# Nanobody edits against a Streptomyces oxidoreductase

The target is an SDR family NAD(P)-dependent oxidoreductase from Streptomyces.

Target sequence: MATPSESTVENLQPQIEYNFYGAVTAARAVLPAMREAGAGTLLFTTGGGSINPVPMLGNVNAAAGALRNWVLNLHNELAGSGVYAAHVAISTWIGDDGPEGIPAATPDQIAPLYWDLHERRDQPEAVFTG

Starting nanobody, numbered sequentially along the chain: EVQLVESGGGLVQPGGSLRLSCTTSTSFFRLYLMGWYRQAPGKQRELVASILSEGSTKYADSMKGRFTISRDNARNTVFLEMNNLTTEDTAVYYCNAELLYLGSPLGEYWGQGTQVTVSS

Here is the predicted structure of the unmutated complex.
């Protein structure tokens, strides 16, 4: 982890490769079949730092921000094709074992948001805060 | 609730040194970005230094080379070693803990502060 001014190509590269290029690679693998079928759903998850900056996480959140922006553009590109893409930011502790007084949600409490996005197919982004 | 208890402040002569300590009660200490801030009379609170559980640090430019932040994860304690102190370092020093989870800040806690006075 690093601040923006302390970031290097070396410490940024794994974050970009793991968190951004990985998602792009997965999308490229499935999009042709989805477009041909005129149907499909791609939901991409980041933490809240993709939207709300955190100074000590500048390199991690730079990668998350890159993915977010790319997904928002993908959503617009796919309009009318029958394929739906959206970004989901999770800004809560996941599970029931978190610190007292910290917002938390179990996977079962989070999953309905993903189903709603899939069914409605109209929002490019959602934020879950608990 | 996370409780932060600072110690180690006091009166010191210019050129002297102090070591501040801050102990916390949380079992989630390793998830906290720990930091020291200070507020001089009539000034805004400013970052001095911060440290992640894996040892990555950040220092305000004016403190580089004179101040060292460190942490002992086993004892839930963060330290600030201050050397070559000047009267401009006189301030109340605050311990800060910020819970970072999946790239998001989910909570932030402050200590009551400890006074550092640099005076001849």
């Amino acid at each position: 982890m690093a601040t923006p001014s302390e970031s290097t190509v070396e410490n940024l590269q794994p974050q970009i490769e793991y968190n951004f290029y990985g998602a792009v690679t997965a999308a490229r693998a499935v999009l042709p079949a989805m477009r041909e079928a005129g149907a499909g759903t791609l939901l991409f998850t980041t933490g809240g730092g993709s939207i709300n900056p955190v100074p000590m996480l500048g390199n991690v959140n730079a990668a998350a921000g890159a993915l977010r922006n790319w997904v928002l553009n993908l959503h617009n590109e796919l309009a009318g094709s029958g394929v739906y893409a959206a970004h989901v930011a999770i800004s809560t502790w996941i599970g029931d074992d978190g610190p007292e007084g910290i917002p938390a949600a179990t996977p079962d409490q989070i999953a309905p948001l993903y189903w709603d996005l899939h069914e409605r197919r109209d929002q490019p982004e959602a934020v879950f805060t608990g | 609730e996370v409780q932060l208890v600072e110690s180690g402040g006091g009166l010191v002569q210019p050129g002297g040194s102090l070591r501040l300590s801050c102990t916390t009660s949380t079992s989630f200490f390793r998830l906290y970005l720990m930091g020291w801030y200070r507020q001089a009379p009539g000034k805004q609170r400013e970052l001095v230094a911060s440290i992640l559980s894996e040892g990555s640090t950040k220092y305000a430019d004016s403190m580089k080379g004179r101040f060292t932040i460190s942490r002992d994860n086993a004892r839930n304690t963060v330290f600030l070693e201050m050397n070559n102190l000047t009267t401009e370092d006189t301030a109340v020093y605050y311990c800060n803990a910020e819970l970072l989870y999946l790239g998001s800040p989910l909570g932030e806690y402050w200590g009551q502060g400890t006074q550092v006075t640099v005076s001849s």

Everything said here about structures and binding is computed, not measured.

## CDR3 and its neighbouring loops

The first mutant, F28R/L100R, is predicted to impair binding. In the starting design, the binder's Phe28 in CDR1 lies against the target's Trp93, Gly98 and Pro99, while Leu100 in CDR3 meets the target's Val54 and Leu57. The mutant cannot be placed reliably, so its new contacts are unknown. Both edits bring charge to largely nonpolar surfaces, and either could be responsible.

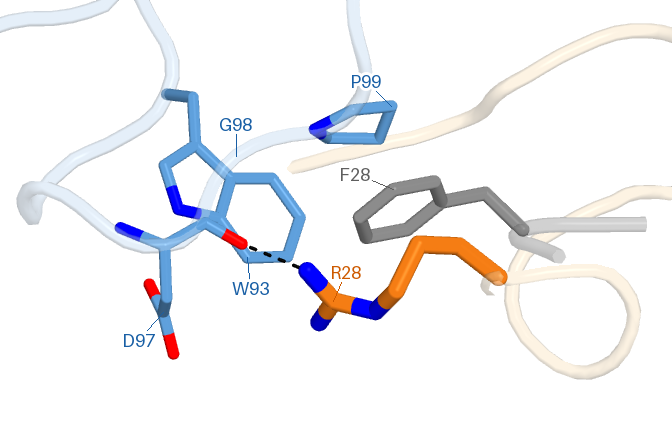
F28R near the target's Trp93, Asp97, Gly98 and Pro99, with the old side chain in gray, the new one in orange and target residues in blue. Dashes in these pictures mark polar contacts in a single prediction; the text goes by what most predictions agree on, which may be fewer bonds.

With S56F/L100M/Y101W, predicted binding is reduced relative to the start. The binder's Ser56 in CDR2 only grazes the target's Met1 and Met56. Tyr101 in CDR3 does more, resting on the target's Thr92 and Trp93 and hydrogen bonding to the backbone of Ile94. Tryptophan lacks tyrosine's hydroxyl, and methionine lacks leucine's branched shape, but with no dependable pose the loss cannot be assigned.

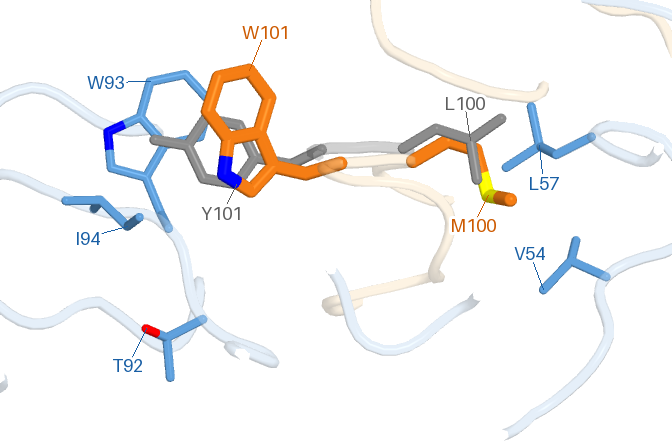
Y101W and L100M beside the target's Val54, Leu57, Thr92, Trp93 and Ile94.

P105G is predicted to be strongly deleterious. The binder's Pro105 in CDR3 sits against the target's Val54, and the glycine variant has no well-defined binding mode. Glycine removes both a nonpolar ring and a restraint on the backbone, so the proline probably helps shape the loop as well as touching the target.

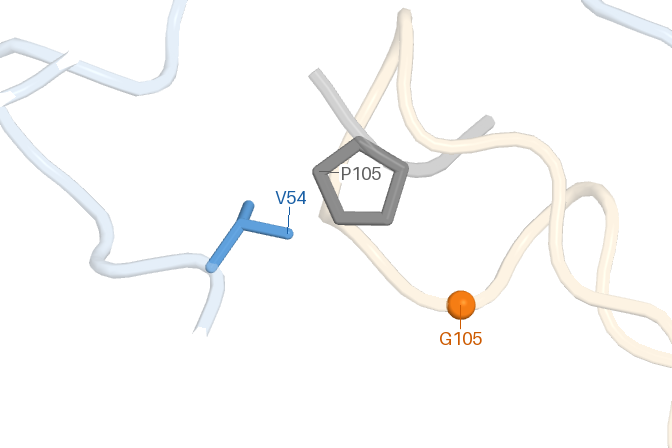
P105G, laid onto the earlier design's pose, next to the target's Val54.

The modelled interaction gets weaker with K58T/L102Q/G103V. In the starting binder, Lys58 in CDR2 leans on the target's Met56, Leu102 meets the target's Ile94, and Gly103 forms a backbone-to-backbone hydrogen bond with the target's Gly49. The mutant's placement is uncertain. Glutamine may suit Ile94 poorly, or branched valine may disturb the close backbone approach, though neither edit is tested alone.

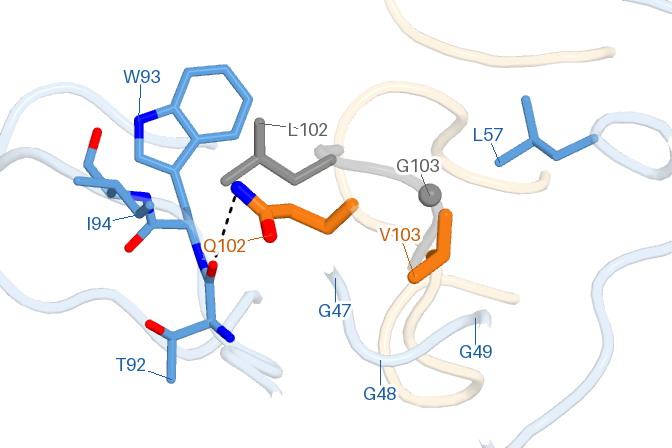
G103V and L102Q among the target's Gly47, Gly48, Gly49, Leu57, Thr92, Trp93 and Ile94.

L100N is predicted to diminish binding sharply. The binder's leucine covers the target's Val54 and Leu57, whereas the asparagine variant finds no convincing pose. These aliphatic side chains offer an amide no hydrogen-bonding partner, so the position appears to need hydrophobic character. That could also explain the loss with the earlier mutant containing L100R.

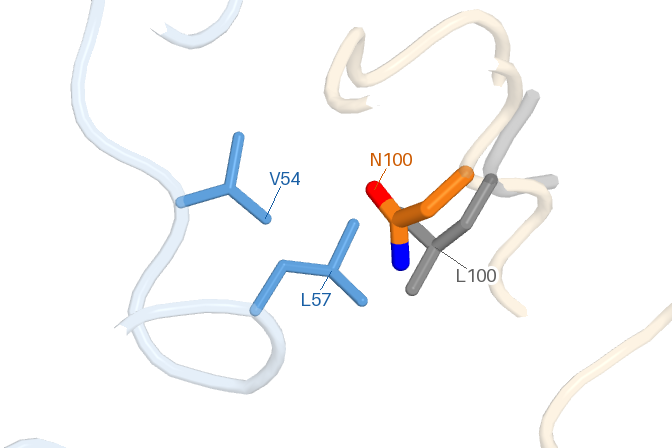
L100N facing the target's Val54 and Leu57.

For S56G/L106F, predicted binding is reduced. The binder's Ser56 has little contact to lose, but Leu106 in CDR3 nestles against the target's Thr92, Trp93 and Ile102. A wider, flat ring may fit there less well, or glycine may loosen CDR2. The modelled complex is too uncertain to say which.

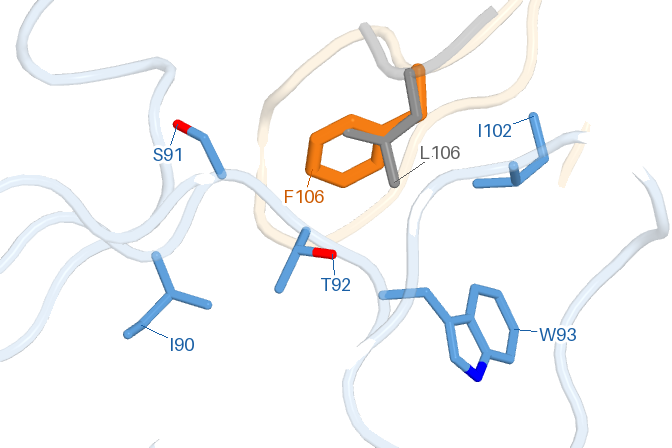
L106F with the target's Ile90, Ser91, Thr92, Trp93 and Ile102.

S56V/K58S/L106S is predicted to be deleterious. It alters the binder's two CDR2 positions that touch the target's Met56, and puts a small polar group where Leu106 meets the target's Thr92, Trp93 and Ile102. No reliable pose emerges. Lost nonpolar surface at binder position 106 is a plausible cause, although the CDR2 edits may contribute.

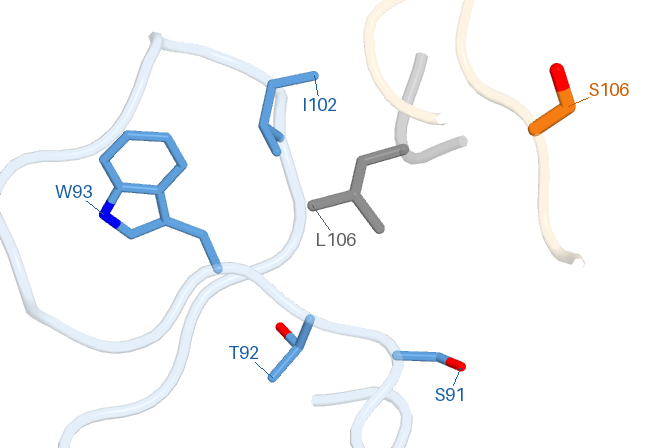
L106S, laid onto the earlier design's pose, near the target's Ser91, Thr92, Trp93 and Ile102.

L100Y/Y101W is predicted to impair binding, so the starting design remains the running best. The mutant enlarges adjacent CDR3 residues, one facing the target's Val54 and Leu57, the other its Thr92, Trp93 and Ile94. Its position on the target is unresolved. Both mutants containing Y101W fare worse, but both also replace the binder's Leu100, so tryptophan cannot be blamed independently.

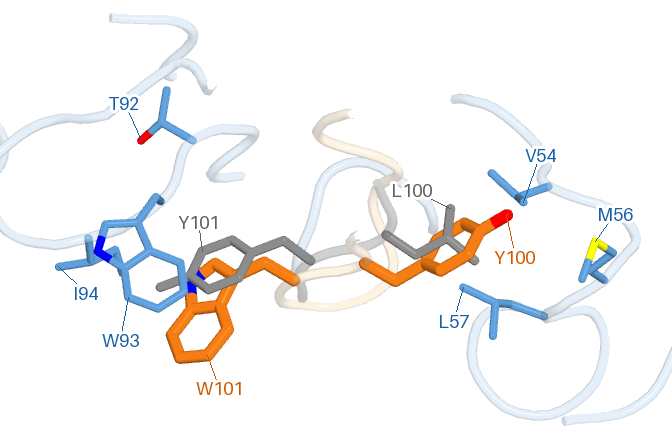
Y101W and L100Y alongside the target's Val54, Met56, Leu57, Thr92, Trp93 and Ile94.

## CDR1 and the middle of CDR3

F28R/S104G is predicted to improve binding and becomes the running best. The binder's Arg28 keeps phenylalanine's contacts with the target's Trp93 and Pro99, gives up Gly98 and adds a hydrogen bond to the backbone of Asp97. Arginine can do this because it has a nonpolar stem and a polar tip.

In CDR3, Ser104 loses its hydrogen bond to the backbone of the target's Gly48, and the glycine only brushes that area. However, the binder's Leu102 now reaches the target's Ile90, and Pro105 reaches the target's Asn52, suggesting that the loop settles differently. The credit cannot be divided, but arginine is evidently tolerated at position 28, which points to L100R as the first mutant's likelier liability.

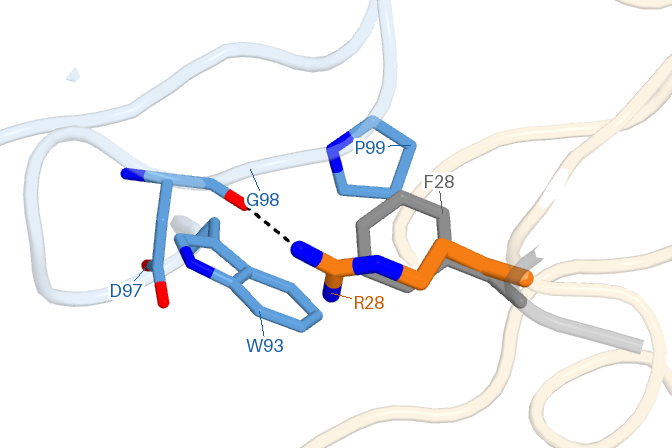
F28R next to the target's Trp93, Asp97, Gly98 and Pro99.

G103E is predicted to be neutral and is not carried forward. In the running best, the backbone of the binder's Gly103 hydrogen bonds to the target's Asn61. Glutamate preserves that bond and adds contact with the target's Val60. Elsewhere, the binder's Leu99 gains contact with the target's Pro99 while Arg28 loses it, and Tyr109 bonds to the backbone of the target's Glu100. These shifts may roughly cancel, and they show that position 103 can accommodate a side chain.

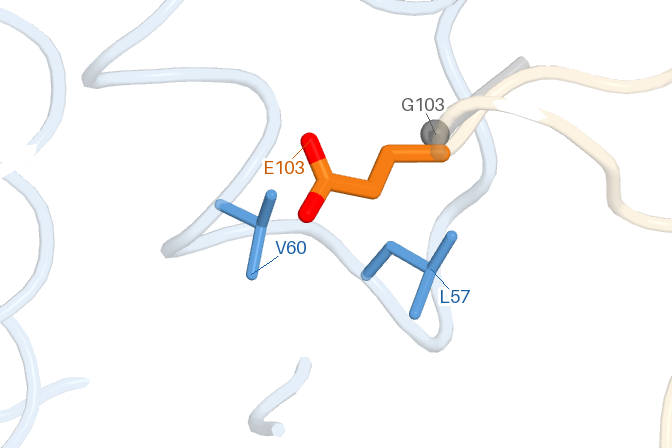
G103E beside the target's Leu57 and Val60.

## Around the target's Ile102 and Met56

The modelled interaction gets stronger with Y32W/K58L, and both edits are kept. In CDR1, Tyr32 only skims the target's Pro99, whereas the larger tryptophan rests on the target's Ile102. In CDR2, Leu58 retains lysine's contact with the target's Met56, now with an uncharged side chain suited to methionine. The binder's Tyr109 also gains a hydrogen bond to the backbone of the target's Gly101. Better hydrophobic contact at either edited site could account for the gain.

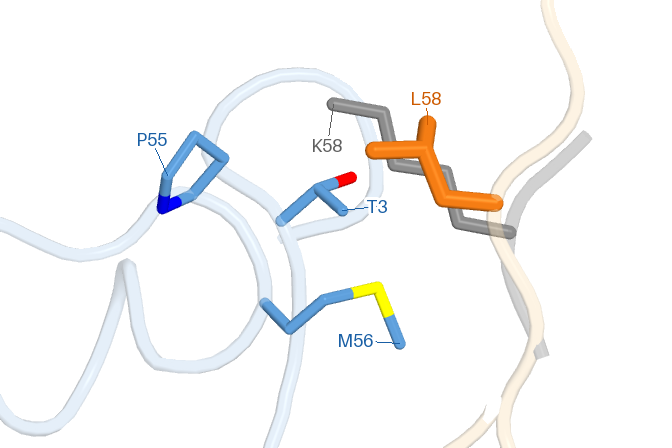
K58L near the target's Thr3, Pro55 and Met56.

Y109F is predicted to boost binding, making it the new running best. Removing the hydroxyl from this CDR3 residue sacrifices the hydrogen bond to the target's Gly101, but the ring now lies against the target's Ile102. The binder's Trp32 also gains contact with the target's Pro99. This single edit suggests that nonpolar packing is worth more here than that hydrogen bond, which must compete with water.

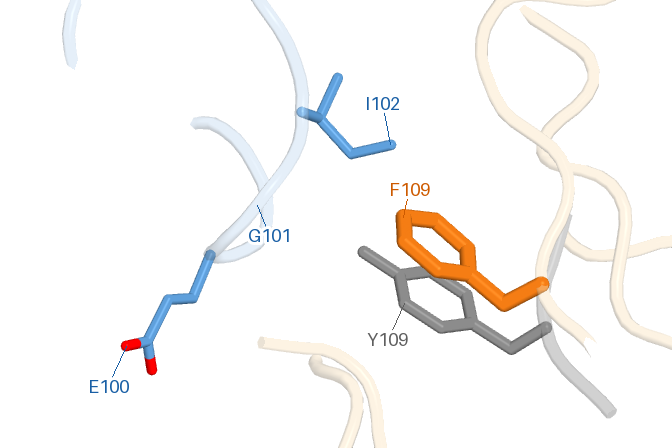
Y109F with the target's Glu100, Gly101 and Ile102.

W32Y/S53T/L58Y is predicted to be deleterious and is set aside. Returning binder position 32 to tyrosine turns firm contact with the target's Pro99 and Ile102 into a glancing one. Arg28 loses its contact with the target's Trp93 and the salt bridge it makes with Asp97 in the running best.

Position 53 in CDR2 has no persistent target contact as serine or threonine. Tyr58 keeps the target's Met56 and adds Thr3, and Phe109 picks up the target's Gly101. The weakened CDR1 contacts probably outweigh these additions, though no edit is isolated.

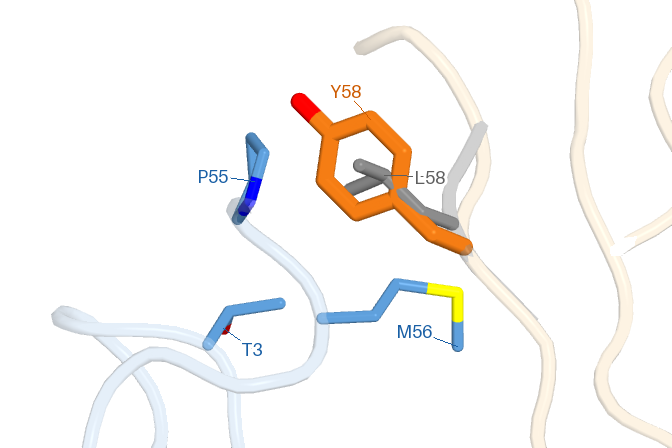
L58Y by the target's Thr3, Pro55 and Met56.

With S27R/L33A, predicted binding is greatly reduced. Both edits are in CDR1. Ser27 is marginally in contact with the target's Pro99, and arginine forms a hydrogen bond to the backbone of the target's Gly98. Leu33 lightly touches the target's Val54 and Met56, while alanine makes no lasting contact. These changes do not explain so large a loss. Leu33 might support the neighbouring binder loops, but that is conjecture.

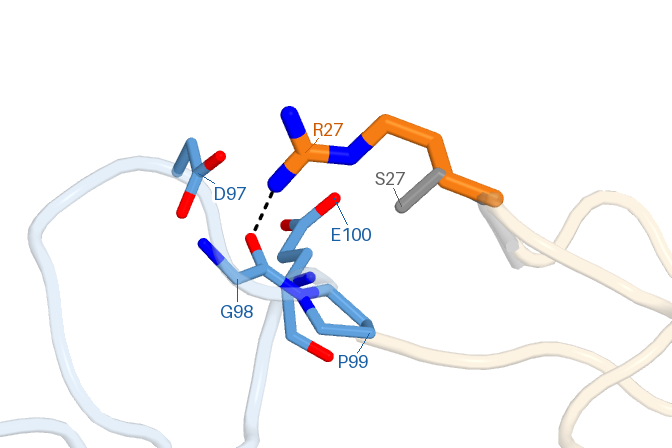
S27R near the target's Asp97, Gly98, Pro99 and Glu100.

## The target's N-terminus and the Trp93 surface

S50Q/S56Y/T57F is predicted to be beneficial, and all three CDR2 edits join the running best. Binder positions 50 and 57 only graze the target's Met56, before and after. Ser56 does likewise, but Tyr56 lies against the target's Met1, Ala2 and Met56 and hydrogen bonds to the backbones of Ala2, Thr3 and Met56. Meanwhile, the binder's Leu52 loses the target's Met56, and the backbone of Glu1 loses a hydrogen bond to the target's Glu100.

Tyrosine's combination of ring and hydroxyl is the likeliest source of the gain, although it is not tested alone. The earlier phenylalanine, glycine and valine at this position all came with CDR3 edits, so they offer no clean comparison.

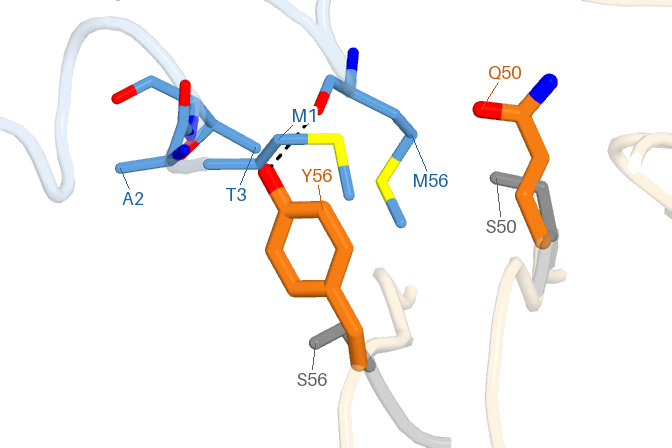
S56Y and S50Q with the target's Met1, Ala2, Thr3 and Met56.

T26M/L99Y is predicted to impair binding severely and is not kept. In CDR1, Thr26 just reaches the target's Pro99, and methionine makes no consistent contact. In CDR3, Tyr99 touches the same target residues as leucine: Trp93, Pro99 and Ile102.

The losses occur nearby, where the binder's Arg28 gives up its salt bridge with the target's Asp97, Leu31 leaves the target's Trp93 and Trp32 leaves the target's Pro99. The binder's Glu1 regains its bond to the target's Glu100. The bulkier tyrosine may push CDR1 aside, or methionine may alter that loop directly.

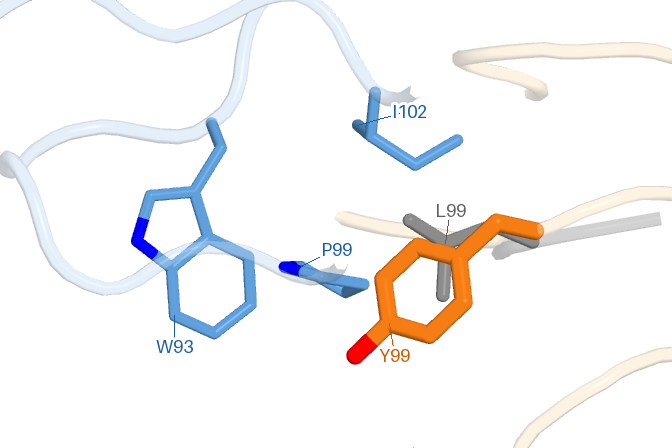
L99Y against the target's Trp93, Pro99 and Ile102.

## The interface as a whole

The best design overall carries F28R/Y32W/S50Q/S56Y/T57F/K58L/S104G/Y109F. Its predicted binding is greatly improved over the start, and its interface is modelled with confidence.

Final nanobody: EVQLVESGGGLVQPGGSLRLSCTTSTSRFRLWLMGWYRQAPGKQRELVAQILSEGYFLYADSMKGRFTISRDNARNTVFLEMNNLTTEDTAVYYCNAELLYLGGPLGEFWGQGTQVTVSS

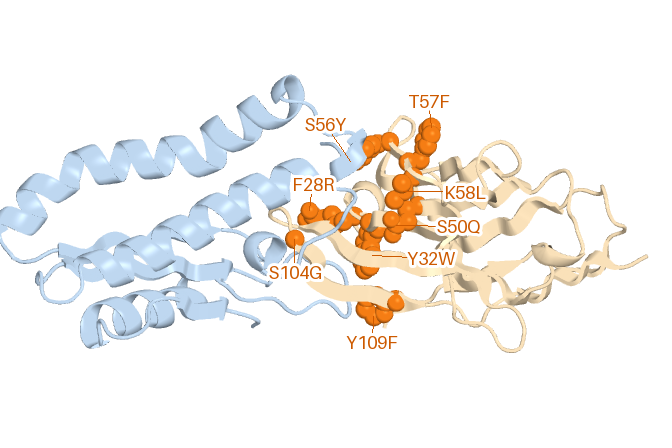
The whole final complex, with the target in pale blue, the binder in pale orange and side chains that differ from the start as orange spheres.

The predictions favor a largely hydrophobic CDR3. Single edits give the clearest support to the binder's Leu100 against the target's Val54 and Leu57, Pro105 against the target's Asn52 and Val54, and Phe109 against the target's Ile102. The binder's Leu99, Tyr101, Leu102 and Leu106 cover target residues Ile90 to Ile94, Pro99 and Ile102, and are sensible to retain, although each was changed only in combination. Position 103 bonds through its backbone and accepts glycine or glutamate, while glycine at 104 accompanies a predicted gain.

In CDR1, the favored designs have arginine at 28 to pair with the target's Asp97, leucine at 31 on the target's Trp93, and tryptophan at 32 on the target's Pro99 and Ile102. In CDR2, they have leucine at 58 on the target's Met56 and tyrosine at 56 linking that residue to the target's N-terminus.

The predictions argue most directly against a polar residue such as asparagine at binder position 100 and glycine at 105. With less certainty, they also disfavor enlarging Leu99 or Tyr101, replacing Leu106, and shrinking Trp32 or Leu33. A new hydrogen bond or a larger side chain is not enough in itself, particularly when it comes at the expense of existing contacts around the target's Trp93, Asp97 and Pro99.